# Fitting an antibody to archaeal ribosomal protein S26e

A histidine on a helix, surrounded by lysines and arginines, was the landmark of this site on the archaeal 30S ribosomal protein S26e. The binder was an antibody Fv. The structures and effects described here came from a computational model and remain unverified by experiment.

Target: MGKRRRGRERLETCSNCGRAVPRDKAVEYNKRTHFTTDMKGEENVTYTEFKTVYYCISCAKHRGIFEKKKEQARRRRERDKYG

Starting Fv: VH: EVQLVESGGGLIQPGGSLRLSCVVSGFTISDYDMSWIRQAPGKGLEWVSVIFVPGNTAYADSVKGRFTISRDSSQNTLYLQMNSLRAEDTAVYYCAREDRGINAWGQGTLVTVSS VL: DIQMTQSPSPLSASVGDRVTITCQASQDIDDDLNWYQQKPGKAPKLLIHDATSLQAGVPSRFSGSGSGTDFTFTISSLQPEDIATYYCQQDYSRPDTFGGGTKVEIK

The predicted pose of the binder on its target:
């Protein structure tokens, strides 16, 4: 009895090497990002946001992504505990 | 012991070509992303190119179309083919291994492009 | 391209002083910032990766902090052997870019 497979794997671009990797074989990570809105006569408005990025397994290892994911999870749990 | 040893630098006229080599030991070259970083005399560091573990490559805009990074896993050697050299390419060229930052560097090879 | 701005440059300090170098990114780079030491005539050496992680064998007087756009590198008690130029570098996106460097001198 095999598992049912999705009909078509989605390809994601590795955020380190730029090669296509199937999403179900990619390592997911939430990276901080921000954007600036330039407005005439106004200060730049900047937001801290997260975007989901993907790494192939080799790149995740060499960029320390697994360690970064552990640290993000730890910090989230500490904030929820006091929050 | 991790070592990276560059060679192939020298004096060349503008428009000329050079091939830099970097022989590595203490690790297998194809197991890491490998880079070339350069430093013009008295200036800061500039990333030039990378070859990723899967074999695909990336280049700084200033060298695209003129420089080609490659590797030979059987020789444990990284290469930089530099064509159409310009005076602004004058620098010490470092071979570099990437593993959570650039954690191993060669001592560099000097390329001087001058009339 | 992501621009990296270091300050101060240069920096003079006495042995035993706390030295602080800052690095500013032109956009949020999460914690994808590395610090290097380069002594005269030598190749750079990685001291800190991912903003805060000290490389093995690097003395504990070196530390890094920050995330997003503002990063700080600290030498808690400057030693004579710490005379060098220090560079920050982002590896958030290609092309990798380096700060302009901070030359640390003993007065």

H: and L: mark heavy- and light-chain residues, numbered sequentially along each chain, and unprefixed residues belong to the target. At the outset, the heavy chain met His62 and the Asn16–Arg19 segment, while light-chain aspartates faced Lys31, Arg32, Arg63 and Lys68.

## 1. H:phenylalanine 52 to valine

H:Phe52, in CDR-H2, lay against the target loop at Asn16 and Cys17. With valine, predicted affinity fell sharply from that of the starting design. The model found no convincing docking arrangement, perhaps because valine was too short to cover the loop.

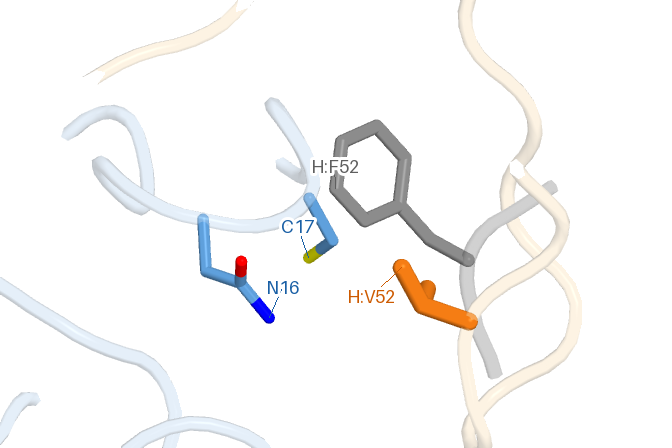
H:Phe52 to valine beside Asn16 and Cys17, with the old side chain gray, the new one orange and target residues blue. Here and below, any dashes link polar atoms that lie close in one sampled model; the description keeps to bonds found in a majority of the models.

## 2. H:aspartate 99 to glycine and L:glutamine 27 to proline

H:Asp99, in CDR-H3, rested on His62, while L:Gln27 had no consistent partner. This mutant was predicted to bind about as well as the starting design, still the current lead. H:Gly99 only grazed His62 and Arg63, and L:Pro27 stayed uninvolved. The H:Arg100–Glu67 and L:Asp32–Arg63 salt bridges disappeared, apparently at little net cost.

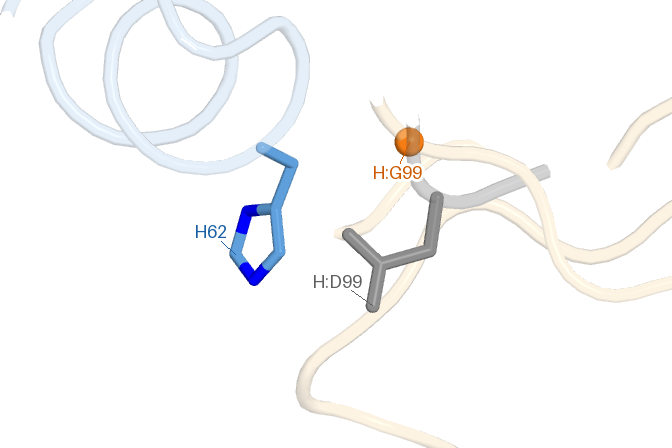
H:Asp99 to glycine, with His62.

## 3. H:proline 54 to glycine

H:Pro54, in CDR-H2, leaned on Arg19. Glycine likely made the Fv a tighter binder, and this mutant became the current lead. Contact with Arg19 actually dwindled, and L:Asp28 left Thr33, so the contacts did not explain the gain. Glycine may have allowed a backbone conformation that proline's ring forbade.

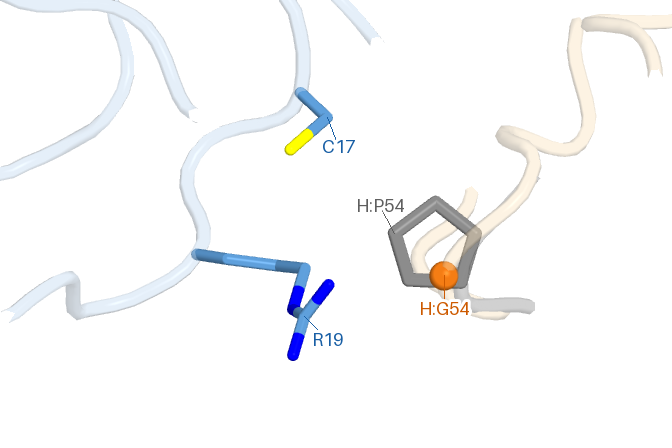
H:Pro54 to glycine, with Cys17 and Arg19.

## 4. H:glycine 54 to tryptophan

The new H:Gly54 just brushed Arg19. The computed effect of tryptophan on binding was detrimental, and glycine stayed. The indole did pack against Arg19, while L:Asp30 lost Arg32. With both proline and tryptophan trailing glycine, loop freedom seemed to matter more here than covering the arginine.

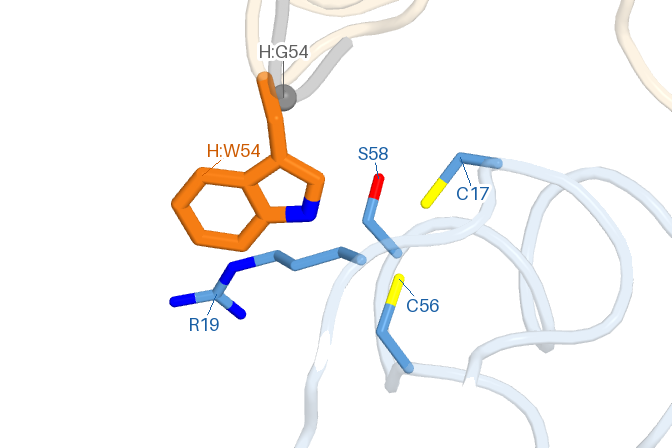
H:Gly54 to tryptophan, with Cys17, Arg19, Cys56 and Ser58.

## 5. H:asparagine 56 to histidine

H:Asn56, also in CDR-H2, hydrogen-bonded to the backbone of Cys17. Histidine reduced predicted affinity and was not kept. Its ring settled against Cys17 without that bond, a loss that renewed contact between L:Asp28 and Thr33 apparently could not offset.

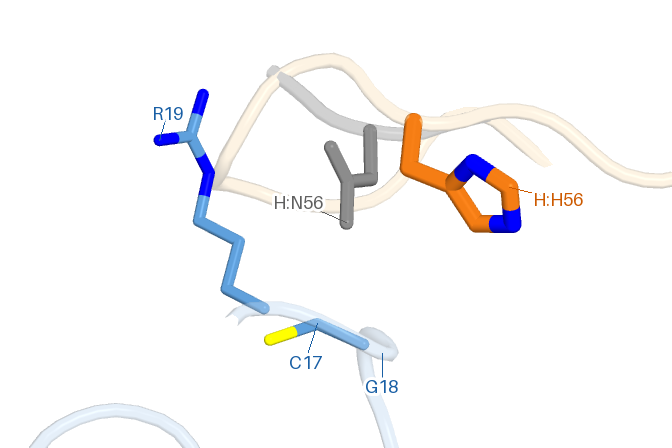
H:Asn56 to histidine, with Cys17, Gly18 and Arg19.

## 6. H:tyrosine 32 to alanine

H:Tyr32, in CDR-H1, packed against His62. Versus the current lead, the alanine mutant bound better in the model and took its place. Alanine hardly reached His62, but H:Asp33 switched its hydrogen bond from Asn16 to that histidine, and H:Val53 met Ser58. Removing the ring probably let these neighbors settle onto the helix, outweighing lost light-chain contacts with Tyr29 and Arg32.

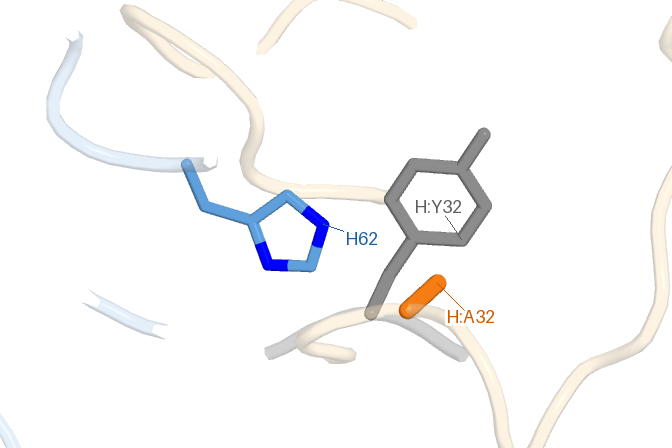
H:Tyr32 to alanine, with His62.

## 7. L:aspartate 30 to glutamate and L:arginine 94 to leucine

L:Asp30, in CDR-L1, lay against Arg32, and L:Arg94, in CDR-L3, skimmed Asn16. Together the substitutions likely gave a looser binder, and neither was retained. L:Glu30 hydrogen-bonded to Tyr29 and the Arg32 backbone and paired with Lys68, while L:Leu94 remained peripheral. However, the L:Asp50–Lys68 salt bridge and H:Asp33–His62 hydrogen bond were lost, so the new bonds may merely have displaced better ones.

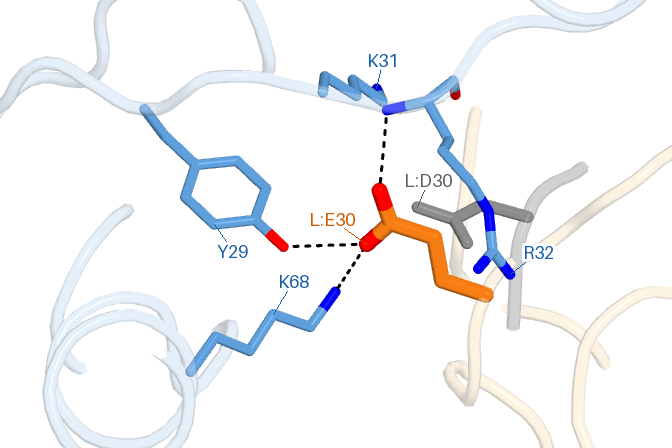
L:Asp30 to glutamate, with Tyr29, Lys31, Arg32 and Lys68.

## 8. H:phenylalanine 52 to tryptophan and L:aspartate 30 to tyrosine

H:Phe52 still covered Asn16 and Cys17, and L:Asp30 still touched Arg32. The pair's predicted effect on binding was favorable, making this the current lead. H:Trp52 kept the same partners, while L:Tyr30 spread across Lys31, Arg32 and Lys51, whose long aliphatic stems suit an aromatic ring.

L:Asp28 traded its Arg32 salt bridge for a hydrogen bond to Thr33. The H:Asp31 backbone bonded to His62, and H:Arg100 packed on Arg63. The credit could not be divided between the substitutions.

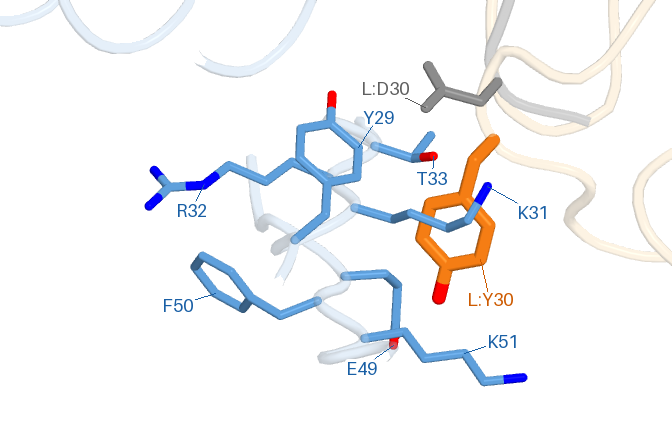
L:Asp30 to tyrosine, with Tyr29, Lys31, Arg32, Thr33, Glu49, Phe50 and Lys51.

## 9. L:tyrosine 30 to proline

L:Tyr30 spanned Lys31, Arg32 and Lys51. Modelled affinity dropped with proline, so tyrosine remained. Proline reached only Arg32, L:Asp28 returned from Thr33 to Arg32, and the heavy-chain contacts just gained were lost. The tyrosine thus appeared to influence how the whole Fv sat.

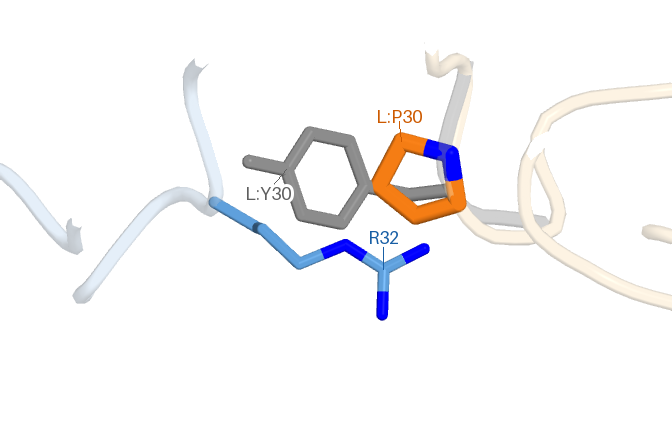
L:Tyr30 to proline beside Arg32, with the old binder superposed on the new pose.

## 10. L:aspartate 28 to threonine

L:Asp28, in CDR-L1, hydrogen-bonded to Thr33 and touched Phe35. The threonine mutant was expected to bind about as well as the current lead, which stood. L:Thr28 bonded to Glu49 instead, L:Tyr30 also reached Glu49, and L:Ser67 found the His34 backbone. These strands seemed to offer interchangeable polar partners.

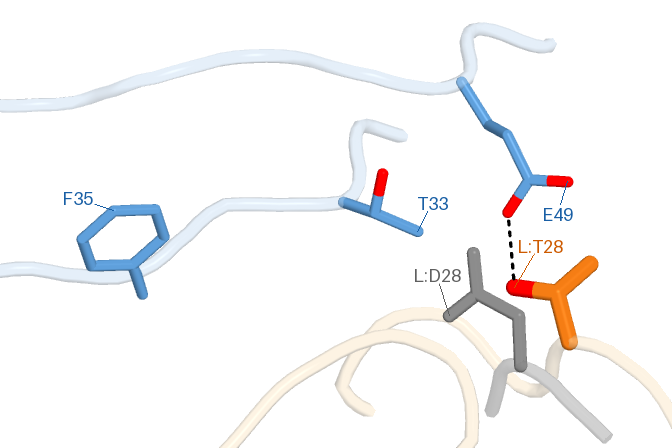
L:Asp28 to threonine, with Thr33, Phe35 and Glu49.

## 11. L:tyrosine 30 to isoleucine and L:aspartate 50 to glutamine

L:Tyr30 covered its basic patch, and L:Asp50, in CDR-L2, formed a salt bridge with Lys68. The substitutions likely made a much looser binder and were dropped. Isoleucine held only Arg32, and neutral glutamine scarcely met Lys68. Losing both aromatic coverage and a charge pair plausibly compounded the damage.

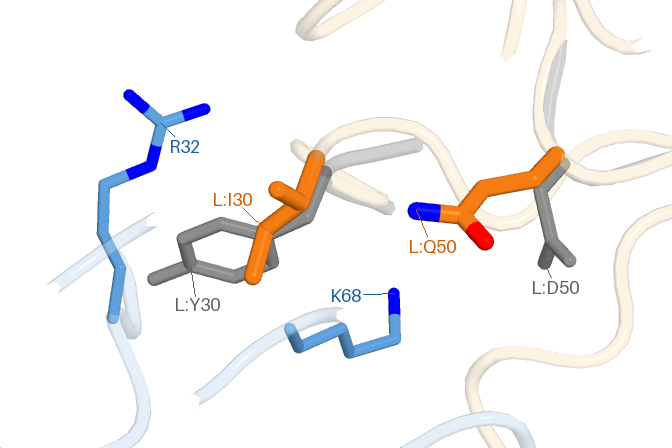
L:Tyr30 to isoleucine and L:Asp50 to glutamine, with Arg32 and Lys68 and the old binder superposed on the new pose.

## 12. L:tyrosine 30 to threonine

Here the ring lying over Lys31, Arg32 and Lys51 gave way to a small polar group. The computed effect on binding was unfavorable, and the current lead held. Like proline, threonine touched only Arg32, and the same heavy-chain contacts vanished. A hydroxyl alone apparently could not replace the ring's reach.

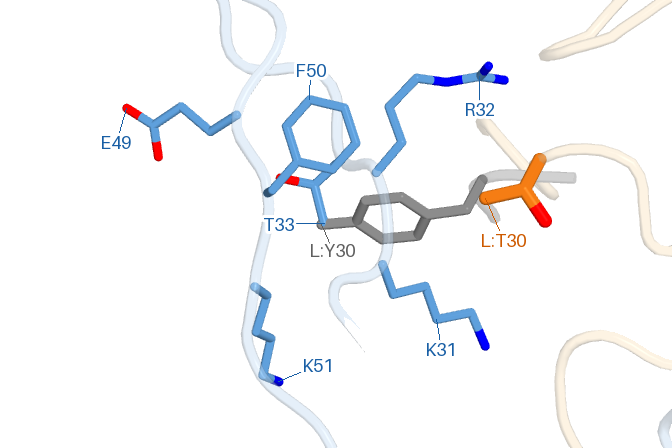
L:Tyr30 to threonine, with Lys31, Arg32, Thr33, Glu49, Phe50 and Lys51.

## 13. L:aspartate 28 to glutamate and L:tyrosine 30 to arginine

L:Asp28 engaged Thr33 and Phe35, beside L:Tyr30 on Lys31, Arg32 and Lys51. Predicted affinity was greatly reduced, and both substitutions were discarded. No reliable complex emerged. Placing arginine among positive charges may have caused repulsion, although the glutamate could have contributed too.

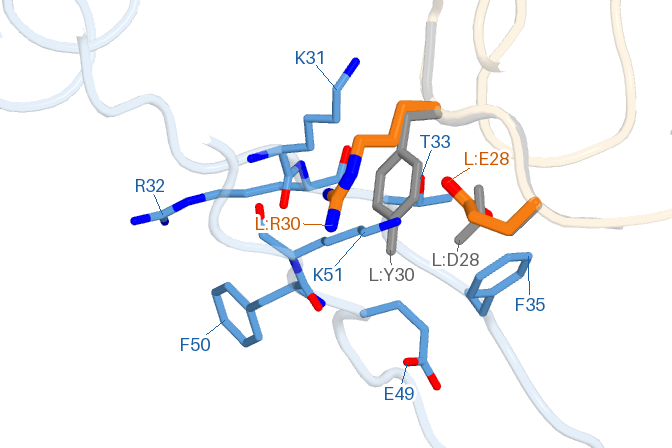
L:Tyr30 to arginine and L:Asp28 to glutamate, overlaid on the earlier pose with Lys31, Arg32, Thr33, Phe35, Glu49, Phe50 and Lys51.

## 14. L:aspartate 31 to leucine and L:tyrosine 92 to arginine

L:Asp31, in CDR-L1, paired with Lys68, and L:Tyr92, in CDR-L3, hydrogen-bonded to Lys51. Versus the current lead, this mutant was predicted to bind far worse and was set aside. Its placement was uncertain. Both substitutions made the light chain less negative against a basic surface, a plausible shared cause.

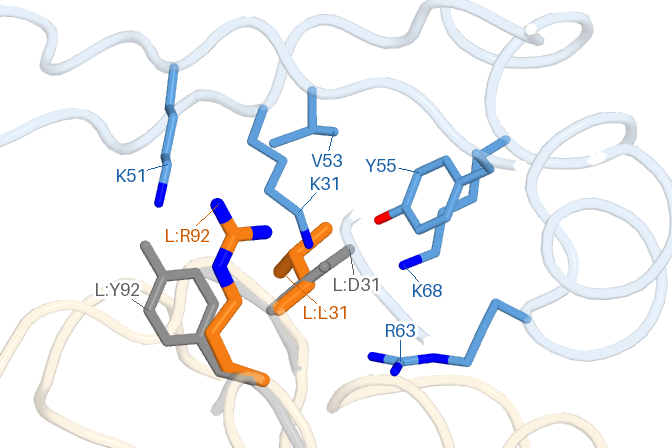
L:Tyr92 to arginine and L:Asp31 to leucine, overlaid on the earlier pose with Lys31, Lys51, Val53, Tyr55, Arg63 and Lys68.

## 15. H:aspartate 33 to histidine

H:Asp33, in CDR-H1, touched and hydrogen-bonded to His62. Histidine likely left binding neither tighter nor looser, so aspartate stayed. H:His33 packed against Ser58 and His62, while H:Asp99 took over the hydrogen bond, which may explain the even exchange.

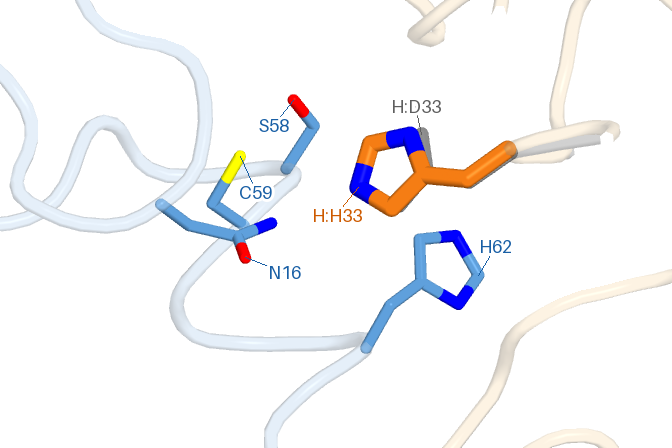
H:Asp33 to histidine, with Asn16, Ser58, Cys59 and His62.

## 16. H:arginine 100 to lysine

H:Arg100, in CDR-H3, made a backbone-to-backbone hydrogen bond with His62, lay along Arg63 and Gly64, and paired with Glu67. The modelled effect of lysine on binding was neutral, and it was not adopted. It lost only the Arg63 packing, suggesting that either long cation could serve.

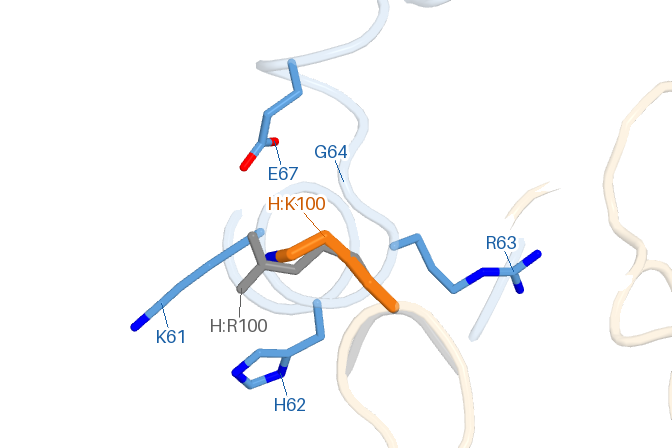
H:Arg100 to lysine, with Lys61, His62, Arg63, Gly64 and Glu67.

## 17. H:valine 53 to isoleucine and H:aspartate 99 to tyrosine

H:Val53, in CDR-H2, sat against Ser58, and H:Asp99 against His62. Predicted affinity fell steeply with the pair, and neither was kept. H:Tyr99 packed on His62, but H:Ile53 made only glancing contact with the helix, and H:Asp33 lost its hold on the histidine. Added bulk at either position may have crowded this region.

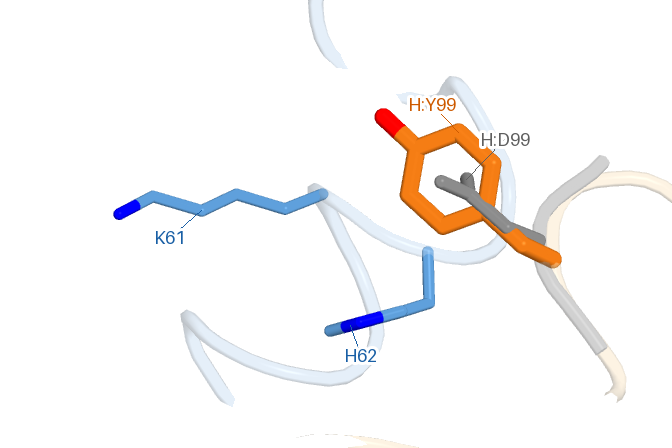
H:Asp99 to tyrosine, with Lys61 and His62.

## 18. H:asparagine 56 to aspartate

H:Asn56 still bonded to the Cys17 backbone. Against the current lead, the aspartate mutant was computed to bind far worse and was rejected. The model could not place it with confidence. Aspartate has asparagine's shape but lacks its donor group, so it may have set a negative charge against a backbone carbonyl.

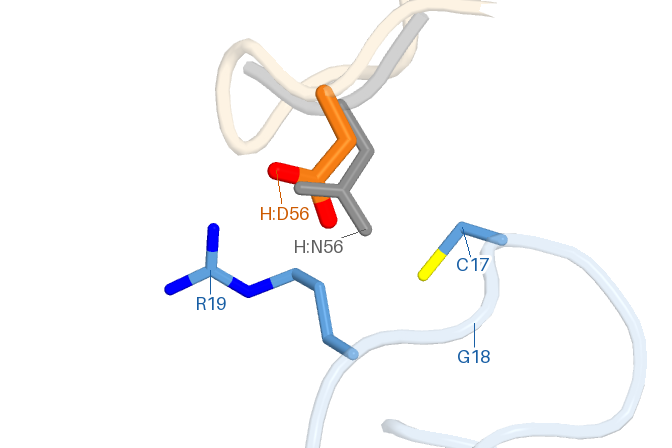
H:Asn56 to aspartate, overlaid on the earlier pose with Cys17, Gly18 and Arg19.

## The resulting design and the target's preferences

The best design was mutant 8, carrying H:Ala32, H:Trp52, H:Gly54 and L:Tyr30. It was predicted to bind far better than the starting Fv, with a confidently modelled interface in which the H:Gly54 backbone hydrogen-bonded to Arg19.

Final Fv: VH: EVQLVESGGGLIQPGGSLRLSCVVSGFTISDADMSWIRQAPGKGLEWVSVIWVGGNTAYADSVKGRFTISRDSSQNTLYLQMNSLRAEDTAVYYCAREDRGINAWGQGTLVTVSS VL: DIQMTQSPSPLSASVGDRVTITCQASQDIYDDLNWYQQKPGKAPKLLIHDATSLQAGVPSRFSGSGSGTDFTFTISSLQPEDIATYYCQQDYSRPDTFGGGTKVEIK

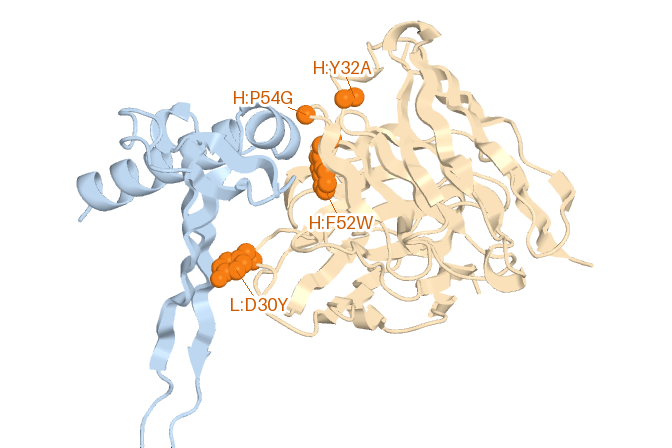
The final complex, with the target pale blue, the binder pale orange and side chains that differ from the start as orange spheres.

Along the Asn16–Arg19 segment, the predictions favored a large aromatic at H:52, glycine at H:54 and asparagine at H:56. Around His62, they favored a small residue at H:32, leaving room for H:Asp33 or H:Asp99 to hydrogen-bond. Either arginine or lysine at H:100 could reach Glu67.

On the basic face, the predictions favored tyrosine at L:30 over Lys31, Arg32 and Lys51, with either aspartate or threonine at L:28. Aspartates at L:31, L:32, L:50 and L:91 supplied the salt bridges to Lys31, Arg63 and Lys68, though none was tested alone.

They disfavored valine at H:52, proline or tryptophan at H:54, histidine or aspartate at H:56, and small replacements for L:Tyr30. Paired substitutions also argued against adding bulk near His62, and against removing acids or adding arginines where the light chain faced the target's positive charges.